The target is an L,D-transpeptidase from Burkholderiales.

Target sequence: MPMPFKHLGAVAMLAAGACLPWAASRADEGERARVVQQVAHAVVRSGDAQGMAFAIVDKTGARLHVYDALGRVQGTAPVLLGLARGDHSVPGIGERRMSEIRPHERTTPAGRFVAEHGRNVQGEDIIWVDYEAAVSMHRVRATNPRERRLERLASPTIADNRISYGCINVPADFYDRVLKPTFRARHAVVYVLPETRPVHEVLGFLD

Starting minibinder sequence: MRSEDEISPEAEALADEALEQVKEEYPGVPEENLRRMLAEILRAGERSGLKLDIKRLFARIQRINIAENGN

Folding the sequences together gives this model.
Amino acid sequence: MPMPFKHLGAVAMLAAGACLPWAASRADEGERARVVQQVAHAVVRSGDAQGMAFAIVDKTGARLHVYDALGRVQGTAPVLLGLARGDHSVPGIGERRMSEIRPHERTTPAGRFVAEHGRNVQGEDIIWVDYEAAVSMHRVRATNPRERRLERLASPTIADNRISYGCINVPADFYDRVLKPTFRARHAVVYVLPETRPVHEVLGFLD
Amino acid sequence: MRSEDEISPEAEALADEALEQVKEEYPGVPEENLRRMLAEILRAGERSGLKLDIKRLFARIQRINIAENGN
Repeated sequence: MPMPFKHLGAVAMLAAGACLPWAASRADEGERARVVQQVAHAVVRSGDAQGMAFAIVDKTGARLHVYDALGRVQGTAPVLLGLARGDHSVPGIGERRMSEIRPHERTTPAGRFVAEHGRNVQGEDIIWVDYEAAVSMHRVRATNPRERRLERLASPTIADNRISYGCINVPADFYDRVLKPTFRARHAVVYVLPETRPVHEVLGFLD
Repeated sequence: MRSEDEISPEAEALADEALEQVKEEYPGVPEENLRRMLAEILRAGERSGLKLDIKRLFARIQRINIAENGN
């Protein structure tokens, strides 16, 4: 006995509705991965990193990708980023006190940065990305439990990774086992991909 | 010509002036760490031609006090 068309239609619509958010999320993830790979290939082909190790920060996916001087992938990890969406640091922001930095100003800037080693106030090593804007890469420190930084770092929801004043917070284990050994030389290059405009407008060696 | 690790006498004087105020703000941090950090900030400023003052030094130290503010 055939089932009524209305019952079959209802089941199909329910099943389709359940799948659409998952499929869209995977398509976005695949596109971000393709852009990162495209950028990495262009860095190697153009020689833009000038024989240095380099990293690519994918702000839209909140991920860090680390490469040796030959362009070989050393690892990838989730990161925490500046609270605000945006590709520019407000001028003079590195000289403002943190209480004076509005939420919408807490961006991680996009661009090509020649990174240098530094140290924080506690004597821990950090990597300066944009020294003028006071933006560094450093280990995640969960000293304020209200911010839930370790939980944010583990979250599958990309928006949960937006919390800092602009610094790029790297999982401590990944920092120590991958980033630090790869970035051993005095200088390295950090490519922070834009989130408000096409990558080729920020990185001229693309096309 | 100075090495990359040296700072000018003017920068050293600014670091000494700033140190007393920075010690008050960060009493749990060893003085040698604060002095080293001030020297590093001032050295970077001299290399880039940026002249720093006490207010700007405080702002930069605050941004890298990761253990306390979680930046």

All structures and binding outcomes here are computed predictions, and none has been measured.

The first variant changes the starting binder by Glu25Gln and Arg63Val. Glu25 forms a salt bridge with target Arg97. Arg63, in helix 3, hydrogen-bonds to the target backbone at Ile93 and Ala133 and lies against target Met98, Ile101 and Ala134. In terms of predicted binding, the pair is a step backward from the parent, meaning the best design so far. The variant has no reliable pose, perhaps because valine cannot replace arginine's hydrogen bonds, though the salt bridge may matter too.

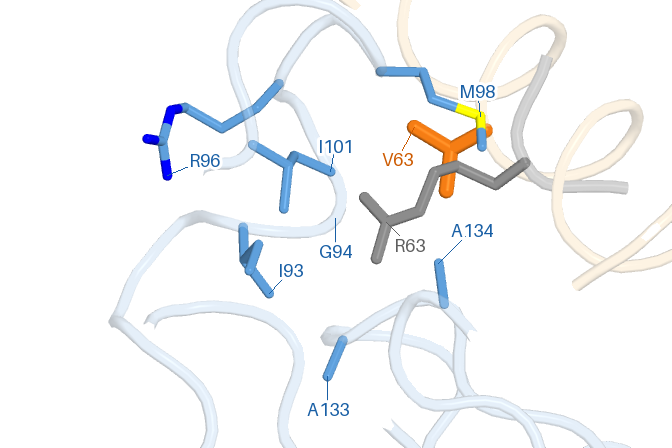
Arg63Val near target Ile93, Met98 and Ala133, with the old side chain gray, the new one orange and target residues blue. Each close-up shows one of several predicted models, with close polar atoms joined by dashes; the text follows the consensus of the predictions, so the two can differ.

The next variant combines Met37Leu, Glu40Trp, Ala59His and Arg63Ile. In helix 2, Met37 touches target Arg119 and Asn120, and Glu40 grazes that arginine. In helix 3, Ala59 meets target Glu95, Arg96 and Arg97, while Arg63 makes its backbone bonds. As long as these changes are included, the binder is expected to underperform the parent. Its placement is uncertain, and either losing Arg63 or adding bulk could be responsible.

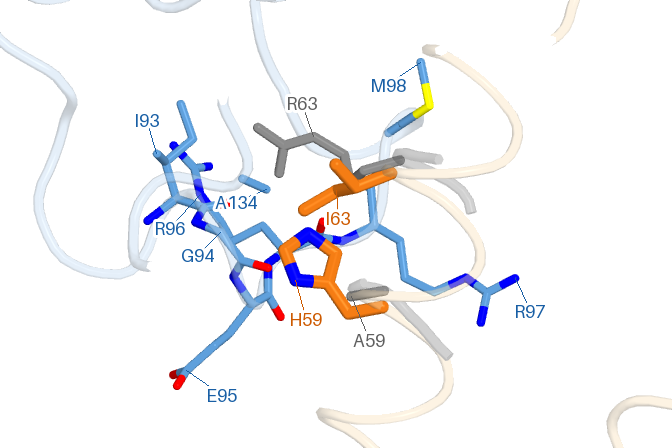
Arg63Ile and Ala59His, laid onto the parent's pose, near target Ile93 through Met98.

Glu25Pro, Arg36Gln, Arg47His and Asn71Phe come together. Glu25 pairs with target Arg97, Arg36 lies against target Arg119, and Arg47 pairs with target Glu116. The terminal Asn71 nestles against target Met98, Tyr165 and Cys167. With these changes, predicted binding weakens. No dependable pose emerges to explain why, although proline may disturb helix 1.

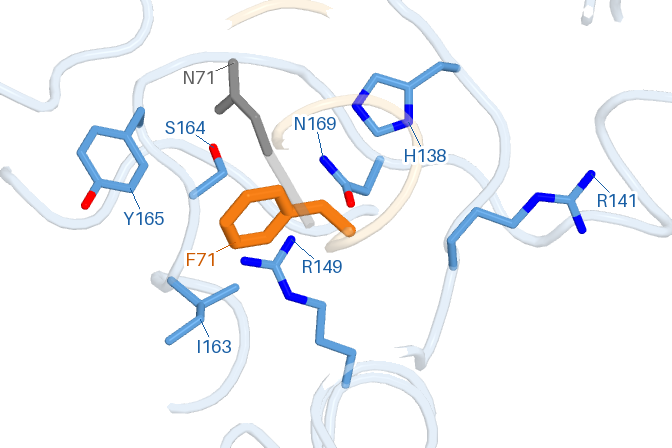
Asn71Phe, laid onto the parent's pose, near target His138, Tyr165 and Asn169.

Ala59Val alone enlarges the small side chain facing target Glu95, Arg96 and Arg97. In terms of modelled binding, it is a large improvement over the parent, and it is carried forward. Valine touches target Glu95 and Arg96, while binder Tyr26, Glu40 and Ile41 gain contacts elsewhere. A little more nonpolar bulk probably fits this target loop better and settles the whole binder.

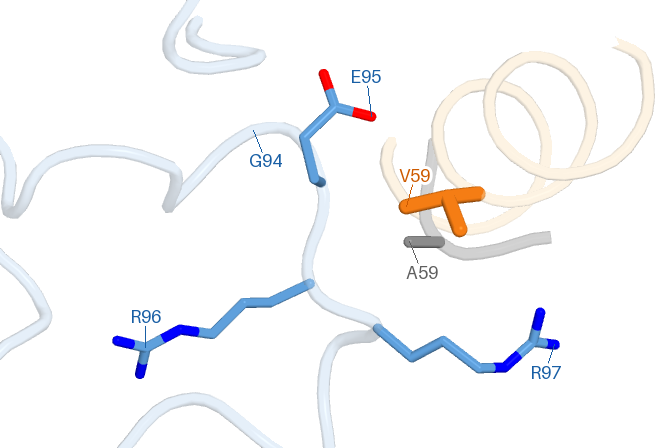
Ala59Val beside target Glu95, Arg96 and Arg97.

Ala44Thr and Asn65Gln follow. Ala44, in helix 2, sits against target Glu116, Trp128 and Tyr131. Asn65, in helix 3, touches target Val121 and hydrogen-bonds to target Gln122. As long as both changes are included, the binder is predicted to fall far short of the parent. Thr44 keeps only target Tyr131, and Gln65 scarcely reaches its neighbors. A hydroxyl may suit the aromatic patch poorly, or the longer amide may miss its partner.

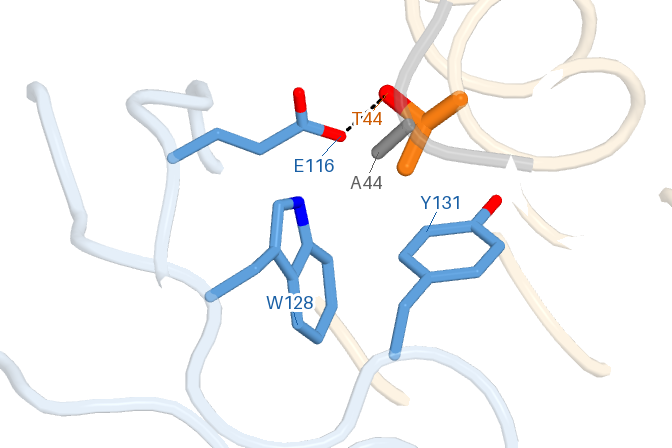
Ala44Thr with target Glu116, Trp128 and Tyr131.

Arg63Leu replaces the arginine that now hydrogen-bonds to the target backbone at Ile93, Arg96 and Ala133. With this single change, computed binding weakens sharply. The binder cannot be placed reliably. Like valine and isoleucine before it, leucine has no side-chain donors for backbone carbonyls, which suggests that nonpolar contact is not enough here.

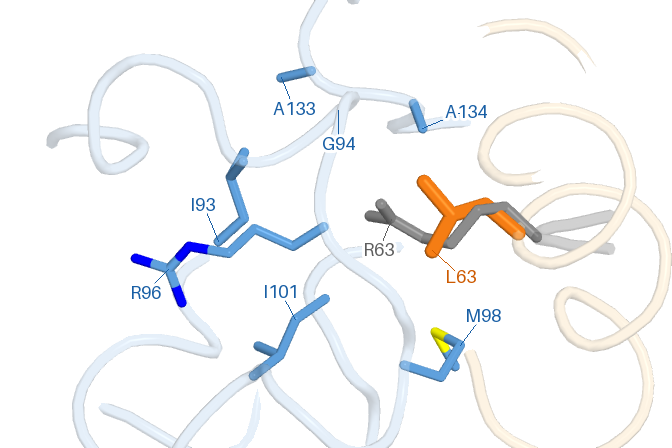
Arg63Leu among target Ile93, Arg96, Met98 and Ala133.

Another variant carries Glu40Asp, Ile41Leu, Arg47Trp and Ile64Phe. Glu40 and Arg47 form salt bridges with target Arg119 and Glu116, respectively. Ile41 touches target Tyr131, and Ile64 rests on target Asn120, Ile126 and Trp128. For predicted binding, the set is a long step backward from the parent. There is no trustworthy pose. The new rings may crowd the interface, and tryptophan cannot keep the salt bridge.

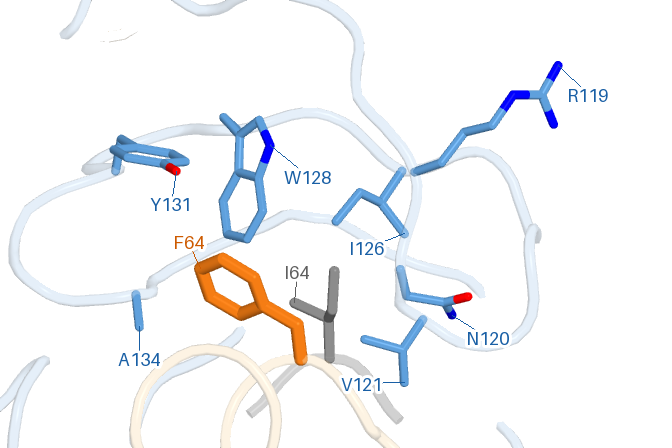
Ile64Phe near target Asn120, Ile126 and Trp128.

Leu50Val and Gly70Glu both change binder loops. Leu50 touches target Tyr131 and Glu132, and the Gly70 backbone hydrogen-bonds to target Arg149. As long as this pair is included, the binder is expected to outbind the parent, so both are kept. Val50 holds the same partners, and Glu70 only brushes target Tyr165. These contacts do not explain the gain.

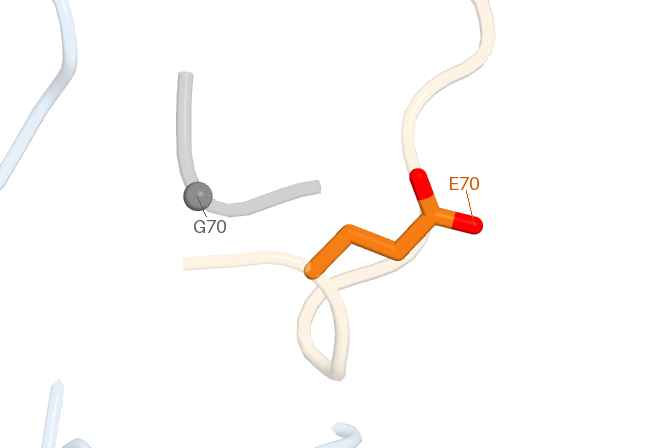
Gly70Glu, with the old binder laid onto the new pose and no target residue near enough to draw.

Arg43Leu and Glu70Ile each remove a charge. Arg43, in helix 2, is near the like-charged target Arg186, and Glu70 skims target Tyr165. With these changes, predicted binding weakens greatly. Leu43 makes no lasting contact, while Ile70 lies against target Met98 and Tyr165. Binder Glu4, Tyr26 and Glu40 lose contacts, so a wider shift may outweigh the local gain.

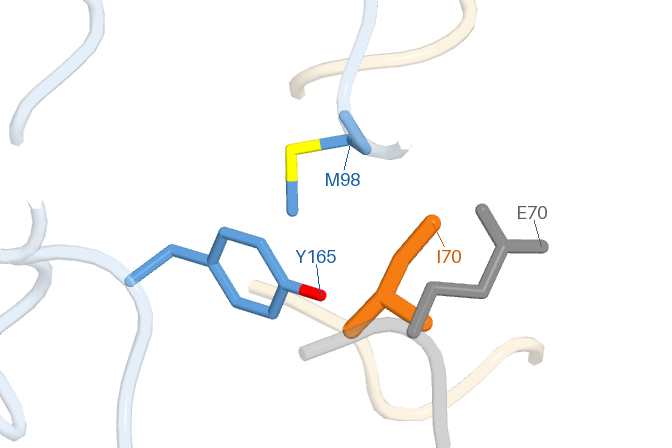
Glu70Ile near target Met98 and Tyr165, with the old binder laid onto the new pose.

Next come Glu40Asp, Ala44Val, Ser48Lys and Arg60Tyr. Glu40 pairs with target Arg119, and Ala44 and Ser48 both touch target Tyr131. Arg60, in helix 3, lies on target Trp128, Tyr131 and Ala134 and hydrogen-bonds to nearby target backbone. In terms of computed binding, the set improves on the parent, and all four changes are carried forward. Asp40 keeps the salt bridge, Val44 keeps alanine's partners, and Lys48 adds a hydrogen bond to the backbone of target Val114. Tyr60 retains arginine's packing and its bonds to the backbone of target Tyr131 and Glu132. Fuller coverage of the aromatic patch may help, but no single change can be credited.

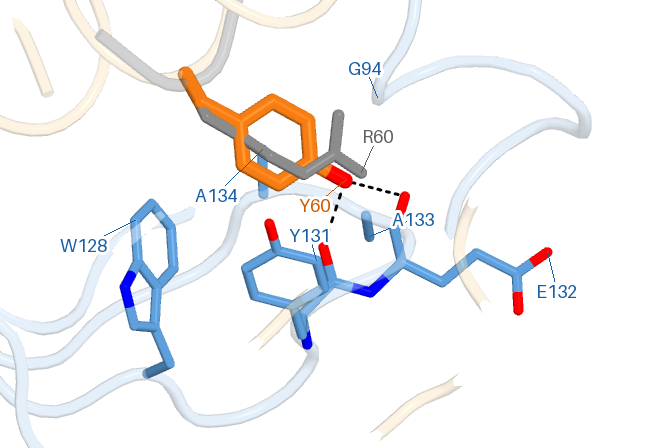
Arg60Tyr with target Gly94, Trp128, Tyr131 and Glu132.

Asn33Glu, Asp40Ser, Val59Leu and Asn69Thr form the next variant. Asn33 hydrogen-bonds to the backbone of target Val121, and Asp40 pairs with target Arg119. Val59 meets target Glu95 through Arg97, and the Asn69 backbone bonds to target Arg149. As long as these changes are included, the binder is predicted to track the parent closely, and they are not kept. Leu59 touches the same loop, Ser40 still contacts target Arg119, and Thr69 makes only faint contact. Glu33 now pairs with target Arg119, possibly making up for Asp40.

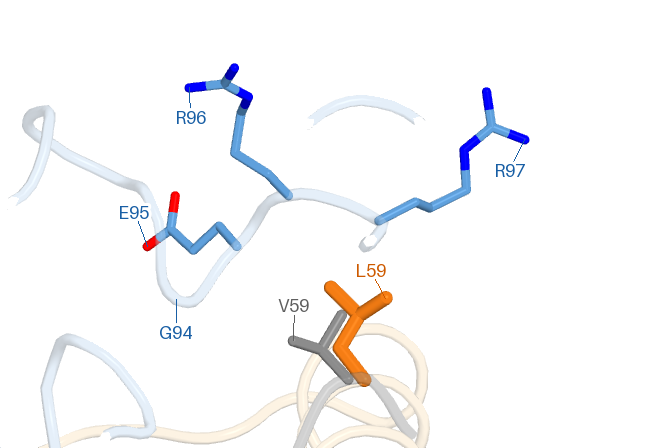
Val59Leu beside target Glu95, Arg96 and Arg97.

Asn71Ser shortens the terminal residue, which touches target Met98, Tyr165 and Cys167 amid a web of hydrogen bonds. With this change, modelled binding holds steady, and the parent stays. Ser71 has no persistent contact, so asparagine's interactions probably contribute less than they appear to.

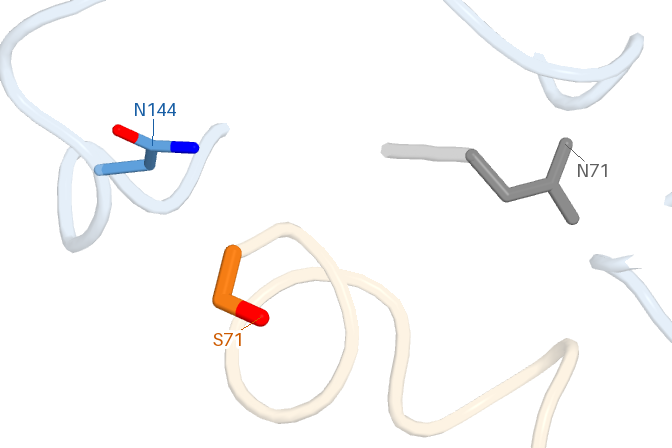
Asn71Ser near target Asn144, with the old binder laid onto the new pose.

Glu4Pro, Met37Glu, Asn65Leu and Asn71Glu are tried together. Glu4 pairs with target Arg186, Met37 and Asn65 lie along target Asn120 and Val121, and Asn71 has the contacts just described. In terms of predicted binding, this is a major step backward. Pro4 loses the salt bridge, Leu65 loses a hydrogen bond to the backbone of target Val121, and Glu71 bonds only to target Arg149. Glu37 keeps methionine's neighbors, but binder Tyr26, Val29 and Leu34 leave target Val121. Placing a charge in that nonpolar cluster may be part of the cost.

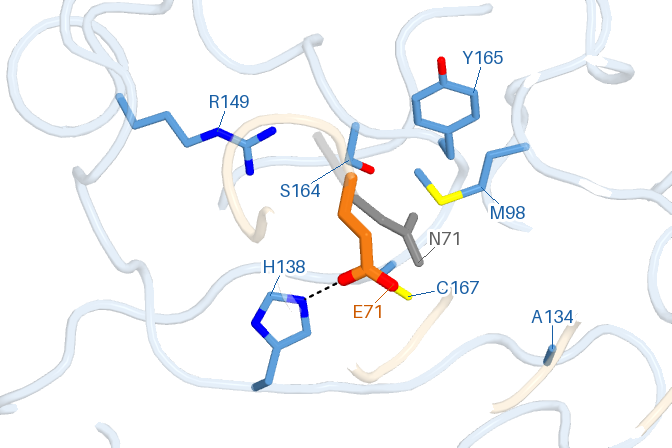
Asn71Glu near target Met98, Arg149, Tyr165 and Cys167.

Another variant makes the changes Arg36Ala, Val44Ala, Tyr60Arg and Asn65Phe. Arg36 touches target Arg119, Val44 and Tyr60 cover target Trp128 and Tyr131, and Asn65 hydrogen-bonds to target Val121. As long as this set is included, the binder is expected to underperform the parent badly. Ala36 keeps its contact, but Ala44 and Arg60 miss target Trp128, and Phe65 touches target Val121 without the hydrogen bond. Thinner packing and the lost bond are both plausible causes.

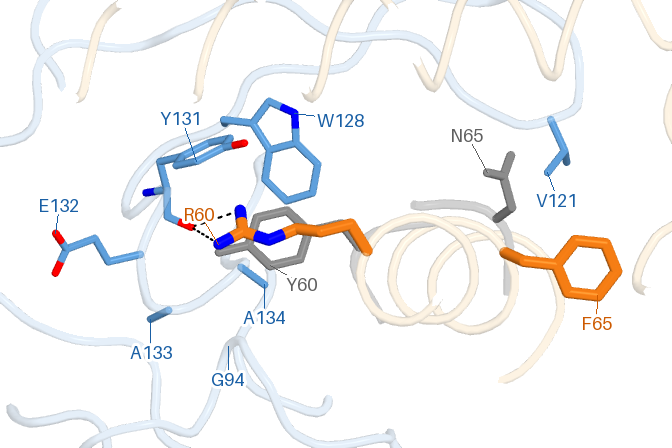
Tyr60Arg and Asn65Phe with target Val121, Trp128 and Tyr131.

Arg47His is paired with Lys55Tyr. Arg47 forms a salt bridge with target Glu116 and a hydrogen bond with target His187, while Lys55, in helix 3, just reaches target Glu95. With these changes, predicted binding is about level, and the parent is retained. His47 hydrogen-bonds to target Glu116, perhaps an adequate substitute, and Tyr55 merely grazes target Arg97.

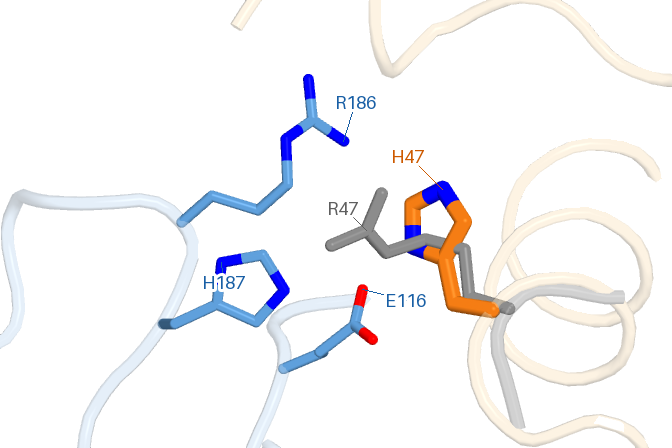
Arg47His near target Glu116, Arg186 and His187.

The best design overall carries Glu40Asp, Ala44Val, Ser48Lys, Leu50Val, Ala59Val, Arg60Tyr and Gly70Glu, and is predicted to bind far better than the start.

Final sequence: MRSEDEISPEAEALADEALEQVKEEYPGVPEENLRRMLADILRVGERKGVKLDIKRLFVYIQRINIAENEN

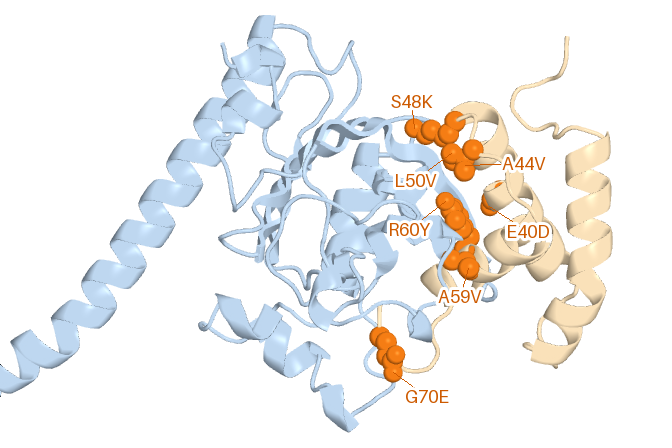
The final complex, with the target pale blue, the binder pale orange and side chains that differ from the start as orange spheres.

The predictions favor a binder that grips this target through helices 2 and 3. The clearest evidence, from single changes, supports arginine at binder position 63 to bond with the target backbone, and valine over alanine at 59 against target Glu95 through Arg97. Leucine at 59 also appears tolerated.

Grouped changes suggest, less firmly, Val44 and Tyr60 to cover target Trp128 and Tyr131, with binder Lys48 and Ile64 alongside. They also favor Met37 and Asn65 beside target Val121, an acidic partner for target Arg119, and a hydrogen-bond donor at binder position 47 for target Glu116. The binder's terminal Asn71 seems replaceable by serine. The predictions disfavor an aliphatic residue at binder position 63 and, with less certainty, large aromatics at 40, 47 or 64, threonine at 44, a charge at 37 and the replacement of Asn65.